# Tuning a minibinder against a Deferribacter thioredoxin domain-containing protein

Target, possibly one domain of the full protein: MKKYLILLLIIFIADISYSSNRLSVKEYEGIIKGEKSDVIVVFWASYCPYCKKEIKELHENNLFLSKKNINVILVAIDKIESSAKRAYKKLNVNYPFYLASEELVNHINARFVPITAVYNKKGELVDIAPGYKTFDEILEMLKE

Starting 66-residue binder: QPLSPEEQERRREYRRYLEEMMRKYGKSRFIRRWARRHGKRTRDDLLNDPEFLRRFFGGNYDPFDQ

Predicted structure:
Amino acid sequence: MKKYLILLLIIFIADISYSSNRLSVKEYEGIIKGEKSDVIVVFWASYCPYCKKEIKELHENNLFLSKKNINVILVAIDKIESSAKRAYKKLNVNYPFYLASEELVNHINARFVPITAVYNKKGELVDIAPGYKTFDEILEMLKE
Amino acid sequence: QPLSPEEQERRREYRRYLEEMMRKYGKSRFIRRWARRHGKRTRDDLLNDPEFLRRFFGGNYDPFDQ
């Protein structure tokens, strides 16, 4: 009896962990620091054509990004997870993909996307700005 | 042409949001560089500039959208 109660609690804990798969602010910051490289983060949504345009332009410049050891991370703000996952698969870009929690969305104030944040190798924010950007404009943000 | 009370409130909410965004991101080097290239000197200059709003906040809400 008591063993099955412990197993049920473990199952519920796992379900809670699954529903918190969306990044908190702290988890987001931990991912950035863990990269130990320059990082471009694009906050985006499945319904955002300019977001997809920006992400595809980054992808078209992957050789440059790889040569400079610059990593790209995508963080979706969609409330419906399946919509974000479907849109991500269609992009076919192979960047790490995460969903944002409401806490993280509010922290970034990501009501309008895209928002591009750039971080240095120490995990420090170099610049962040809303609006669609070309690849060259994102590189300008990195050159602090 | 006069706006309905609902449209007036929607525009006020949009303006408050833009001011919050500028408070949070207005120190961005990218935005300041854009402002210099376009002869804009203050936050109000930017928030009253339709080109700036379209460039950085265009999307779901635009004060010039019908």

The binder's first helix lies along target H107 to F112, its second meets the stretch from target D127 to E144, and its fourth reaches target P130, Y132 and E137. The site mixes hydrophobic side chains, exposed backbone and acidic residues.

All structures and outcomes here are computed predictions, so real binding may differ. Each round makes swaps in the parent, the best binder so far.

## Round 1: K27F

Q: Binder K27 sits in a loop without steady target contact. What does phenylalanine do there?

A: Predicted binding is improved, and K27F is kept. F27 makes no steady contact either, but binder E13 gains contacts with target R111 and F112, and Y17 replaces M21 against target P130. Any benefit is probably indirect.

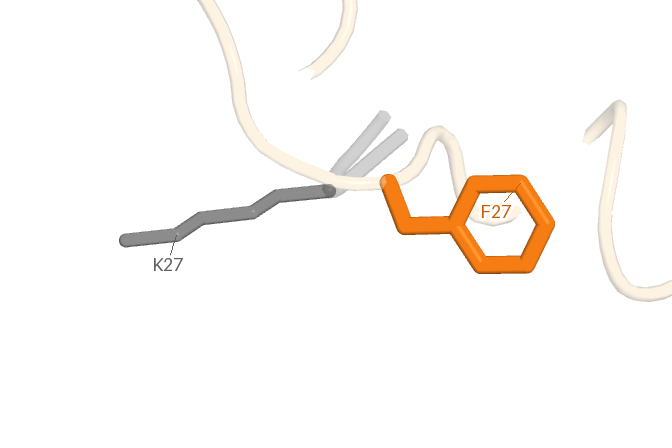
K27F, with the old side chain gray and the new orange; target residues, blue in close-ups, are too distant to appear. These views use one predicted model apiece and draw its polar contacts as dashes; only those that persist from model to model count as bonds in the text.

## Round 2: H38R

Q: Binder H38, in helix 2, has no regular target partner. How does arginine fare?

A: It scores below the parent and is dropped. R38 finds no partner either. Elsewhere, contacts with target H107, A129 and Y50 disappear and one with E140 forms, suggesting an indirect effect.

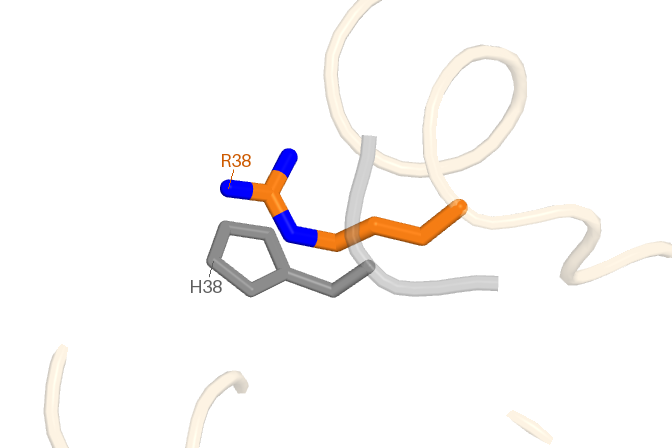
H38R, with no target residue near enough to draw.

## Round 3: N60W

Q: Binder loop residue N60 touches target F112 and V113 and hydrogen-bonds to the V113 backbone. What if it becomes tryptophan?

A: The swap is predicted to be harmful, so the parent stays. W60 retains only the F112 contact. The bulky ring probably cannot reproduce the small amide's fit against V113.

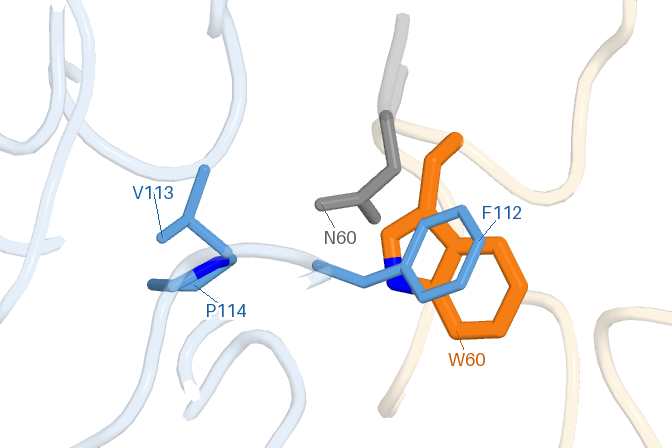
N60W beside target F112, V113 and P114.

## Round 4: R16E+R23E+W34Y

Q: Binder R16 and R23, in helix 1, lack steady contacts, while W34 in helix 2 grazes target E137. What follows from swapping all three?

A: Predicted binding is essentially unchanged, and the parent stands. E16 brushes target R111, while E23 and Y34 engage nothing. Binder E13 loses its salt bridge to R111, apparently at little net cost.

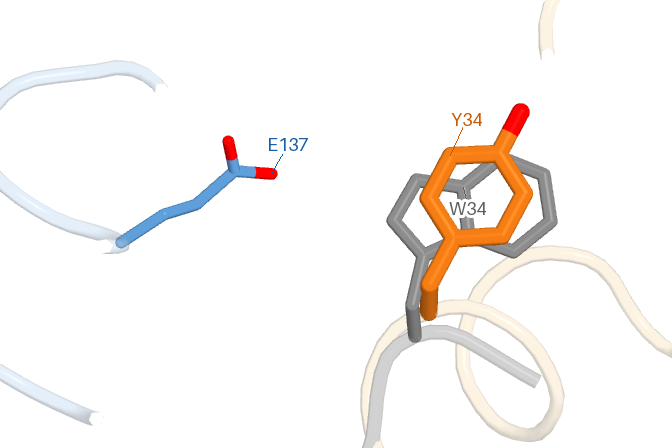
W34Y near target E137.

## Round 5: R16E+I31L+R37K+R43L

Q: In binder helix 2, I31 rests on target A129 and R37 pairs with target E140. R16 and helix 3's R43 have no steady partners. How does this set compare?

A: It scores above the parent and replaces it. K37 keeps the salt bridge, while E16, L31 and L43 make no lasting contact. The contacts do not explain the gain, and no single swap can be credited.

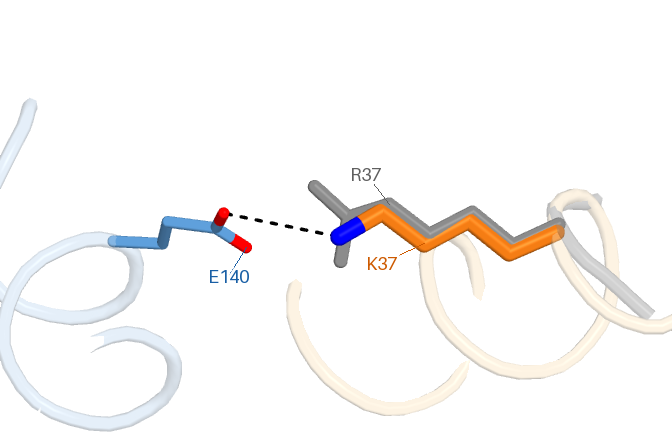
R37K beside target E140.

## Round 6: R33H+R55V+N60V

Q: Binder R33, in helix 2, bonds to target E140 and E144. R55, in helix 4, engages target Y132 and E137, and N60 holds target F112 and V113. What happens when all three change?

A: Predicted binding is sharply reduced, and the set is discarded. H33 loses contact. V55 stays against Y132 but gives up the side-chain hydrogen bond and the E137 salt bridge, and V60 loses its hydrogen bond. These polar losses probably add up.

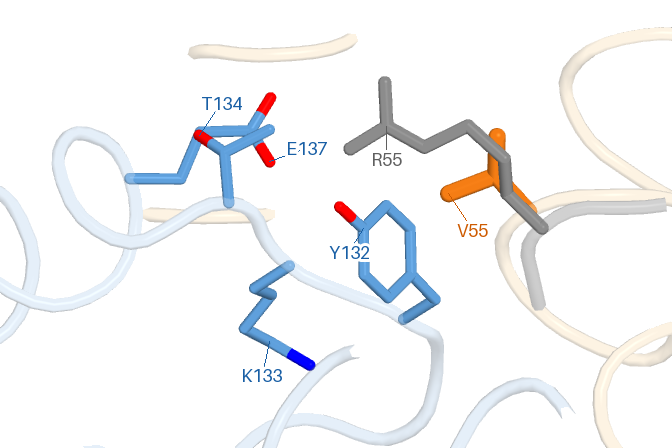
R55V among target Y132, K133, T134 and E137.

## Round 7: E20S+F30S+R33E+N60T

Q: Binder E20, in helix 1, hydrogen-bonds to target N109. F30, in helix 2, lies against target K133, E137 and M141, and its backbone bonds to D127. What if both change along with R33 and N60?

A: The combination is predicted to be harmful and is dropped. S20 keeps its bond, but S30 only skims its patch, T60 disengages, and E33 sits near the similarly charged target E140. Lost packing and repulsion are both plausible causes.

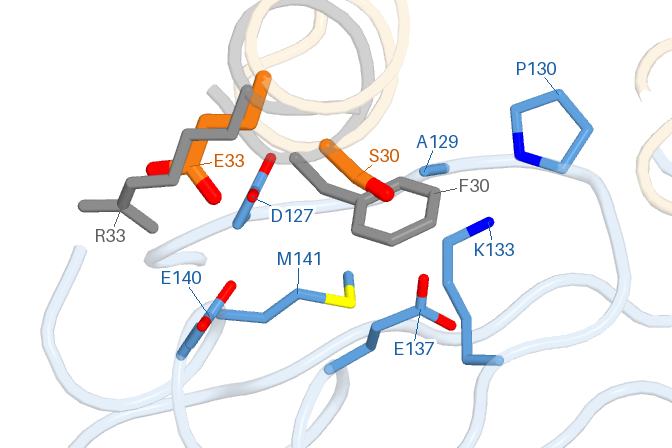
F30S and R33E with target residues including D127, K133, E140 and M141.

## Round 8: Y17W+Y25R+K37I+Y61R

Q: In binder helix 1, Y17 contacts target N109, R111, F112 and P130, while Y25 covers target I108, L125 and I128. K37 pairs with target E140, and loop residue Y61 has no steady partner. Where does this set land?

A: Far below the parent, which stays. W17 keeps most contacts and adds target I115, but R25 retains only a bond to the target H107 backbone. I37 and R61 engage nothing. Losing Y25's hydrophobic packing is a likely contributor, though not isolated here.

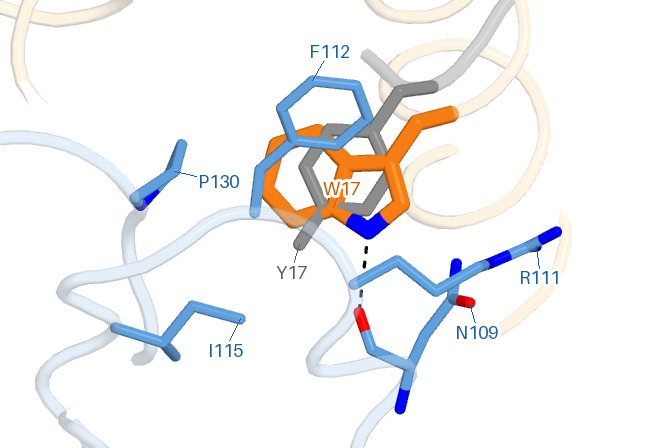
Y17W among target N109, R111, F112, I115 and P130.

## Round 9: E20Q+R29E+R55A+F57Y

Q: Binder R29, in helix 2, pairs with target E144 and bonds to the M141 and K143 backbones. F57, in helix 4, touches target F112. What if they change together with E20 and R55, the partners of target N109 and Y132?

A: Predicted binding is greatly reduced, so nothing carries forward. Q20, E29 and A55 make only glancing contact, Y57 makes none, and hydrogen bonds to target D127 vanish. Removing positive charge beside an acidic surface probably contributes.

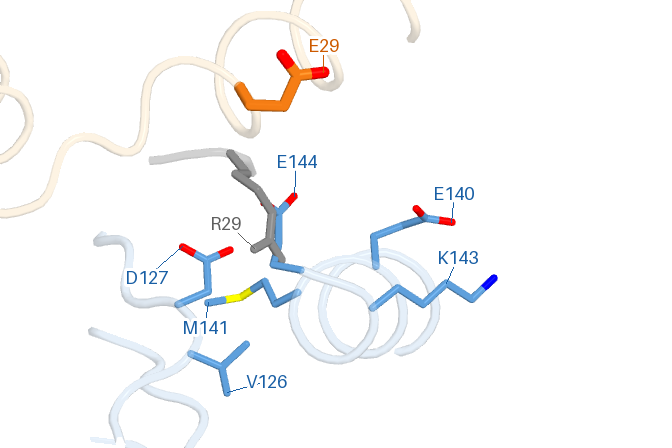
R29E with target residues including D127, M141, K143 and E144.

## Round 10: Y17Q+Y25V+R55Y

Q: Binder Y17, Y25 and R55 each combine packing with hydrogen bonds to the target backbone, around N109, I108 and Y132 respectively. What does swapping them together do?

A: It is predicted to be very harmful, and the parent remains. The binder can no longer be placed reliably, so new contacts cannot be read. Several anchors may have gone at once.

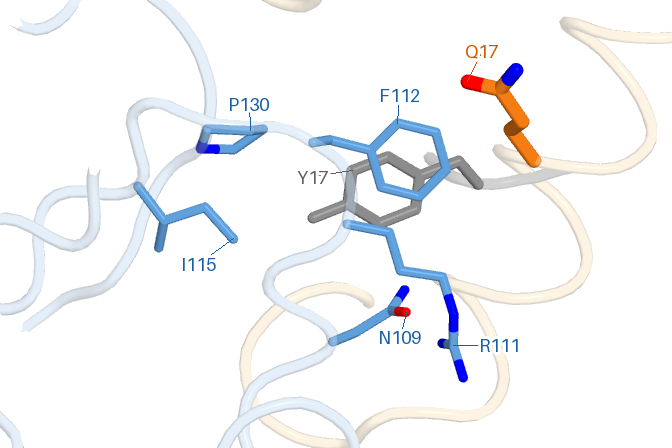
Y17Q with target N109, R111, F112, I115 and P130.

## Round 11: W34Y+H38R+K40A

Q: Binder W34 lightly touches target E137, while H38 and loop residue K40 have no steady contacts. How do these swaps fare together?

A: They are predicted to be helpful and give the new parent. None of the new side chains holds the target, so contacts leave the gain unexplained. H38R alone scored below an earlier parent, so its effect may depend on context or be outweighed here.

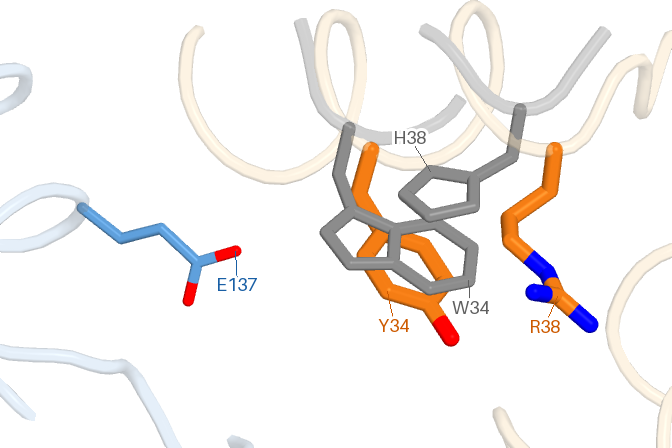
W34Y and H38R with target E137.

## Round 12: Y61F+D62P+F64P

Q: In the binder's tail, Y61 grazes target Y47, D62 leans on it, and F64 touches target I80. What comes of these swaps?

A: Predicted binding is about unchanged, and the parent is retained. F61 and P62 behave like their predecessors, P64 loses I80, and binder R54 gains a hydrogen bond to target Y50. The tail seems tolerant.

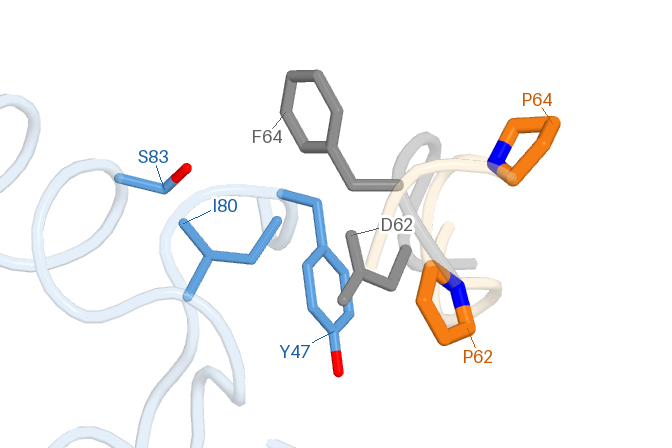
F64P and D62P near target Y47, I80 and S83.

## Round 13: Y25R

Q: Binder Y25 covers target I108, L125 and I128 and bonds to the I108 backbone. What does arginine do on its own?

A: It scores far below the parent and is rejected. R25 bonds to the target H107 backbone but loses the packing, as in round 8. A charged side chain appears to be a poor substitute for a ring on this hydrophobic patch.

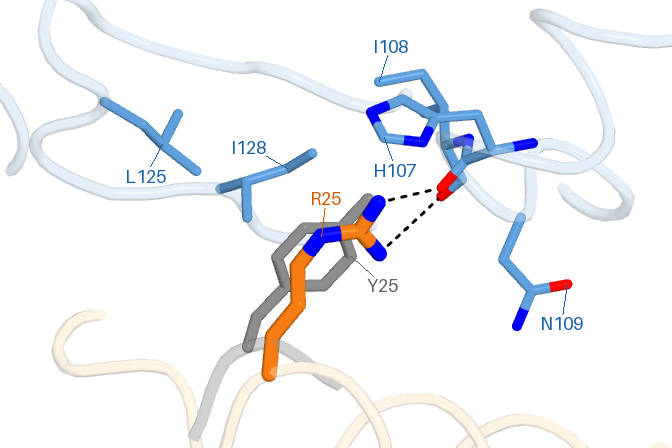
Y25R among target H107, I108, N109, L125 and I128.

## Round 14: F56I

Q: Binder F56, in helix 4, sits against target P130 and G131. How does isoleucine compare?

A: The swap is predicted to be harmless, though the parent stays. I56 touches the same residues, suggesting that hydrophobic bulk suffices here without a ring.

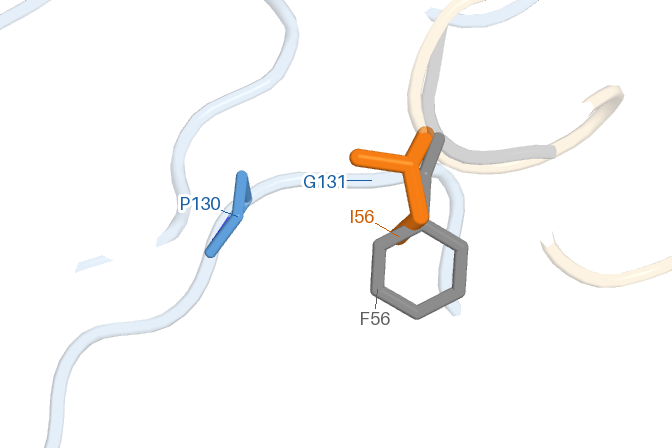
F56I against target P130 and G131.

## Round 15: E13G+F30R+F57Y

Q: Binder E13, in helix 1, and F57 both touch target F112, while F30 nestles among target A129, K133, E137 and M141. What is the effect of replacing them?

A: Predicted binding is strongly reduced, leaving the parent in place. G13 and Y57 lose contact. R30 forms a salt bridge with target D127 but gives up the ring's packing and approaches the positive K133. That trade may be costly, although the swaps are not separated.

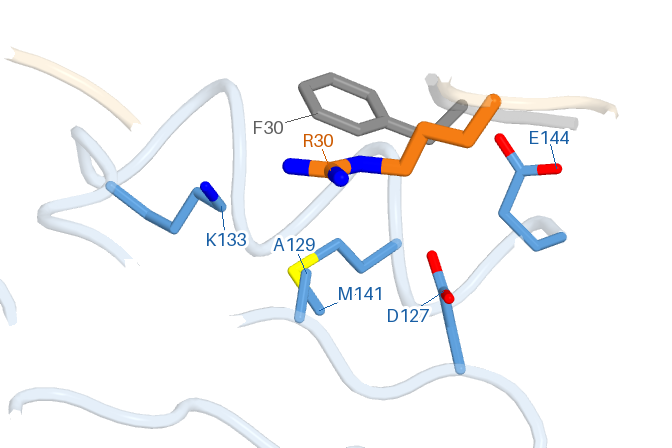
F30R, with the old binder overlaid on the new pose, near target D127, A129, K133, M141 and E144.

## Round 16: E13R+E16G+K37P+Y61L

Q: Binder E13 rests on target F112, while E16, K37 and Y61 brush target R111, E140 and Y47 respectively. How does this set score?

A: Below the parent, so it is set aside. None of the new residues holds a contact, and the binder shifts on the target. Glycine and proline may unsettle its first two helices.

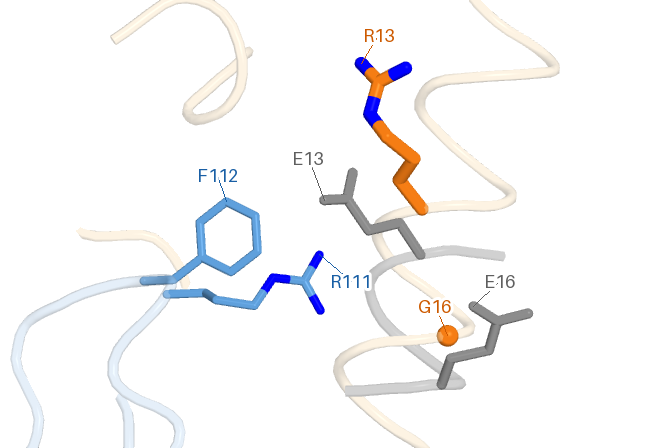
E13R and E16G near target R111 and F112.

## The resulting design

The best design is the parent from round 11: QPLSPEEQERRREYREYLEEMMRKYGFSRFLRRYARKRGARTLDDLLNDPEFLRRFFGGNYDPFDQ

It carries R16E+K27F+I31L+W34Y+R37K+H38R+K40A+R43L and scores far above the start, with a confidently predicted interface.

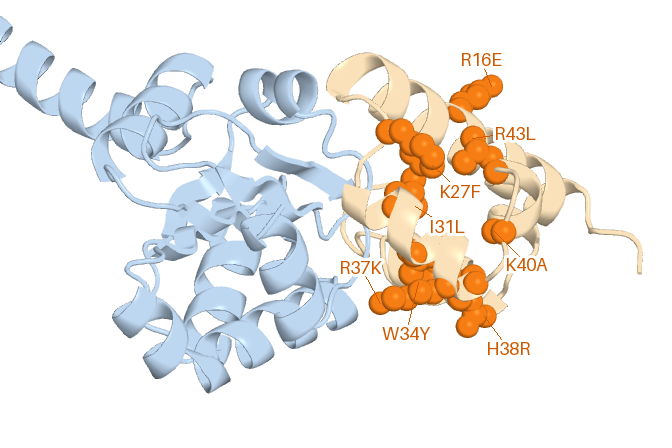
The final complex, with the target pale blue, the binder pale orange and side chains changed from the start as orange spheres.

## What this target wants

The predictions favor aromatic binder side chains on the target's hydrophobic patches: Y25 on target I108, L125 and I128, Y17 by target F112 and P130, and F30 by target A129 and M141. Of these, only Y25 was tested alone. Binder position 56 accepts either phenylalanine or isoleucine.

Around this core, they favor binder N60 bonding to the target V113 backbone and, judging from combined swaps, arginines at 29, 33 and 55 facing the acidic target E144, E140 and E137. The gains came from positions with little direct contact or from a set that preserved a salt bridge.

The predictions argue against charged or small replacements for the core rings, tryptophan at binder position 60, acidic side chains facing the target's acidic helix and, more tentatively, glycine or proline within the binder's helices.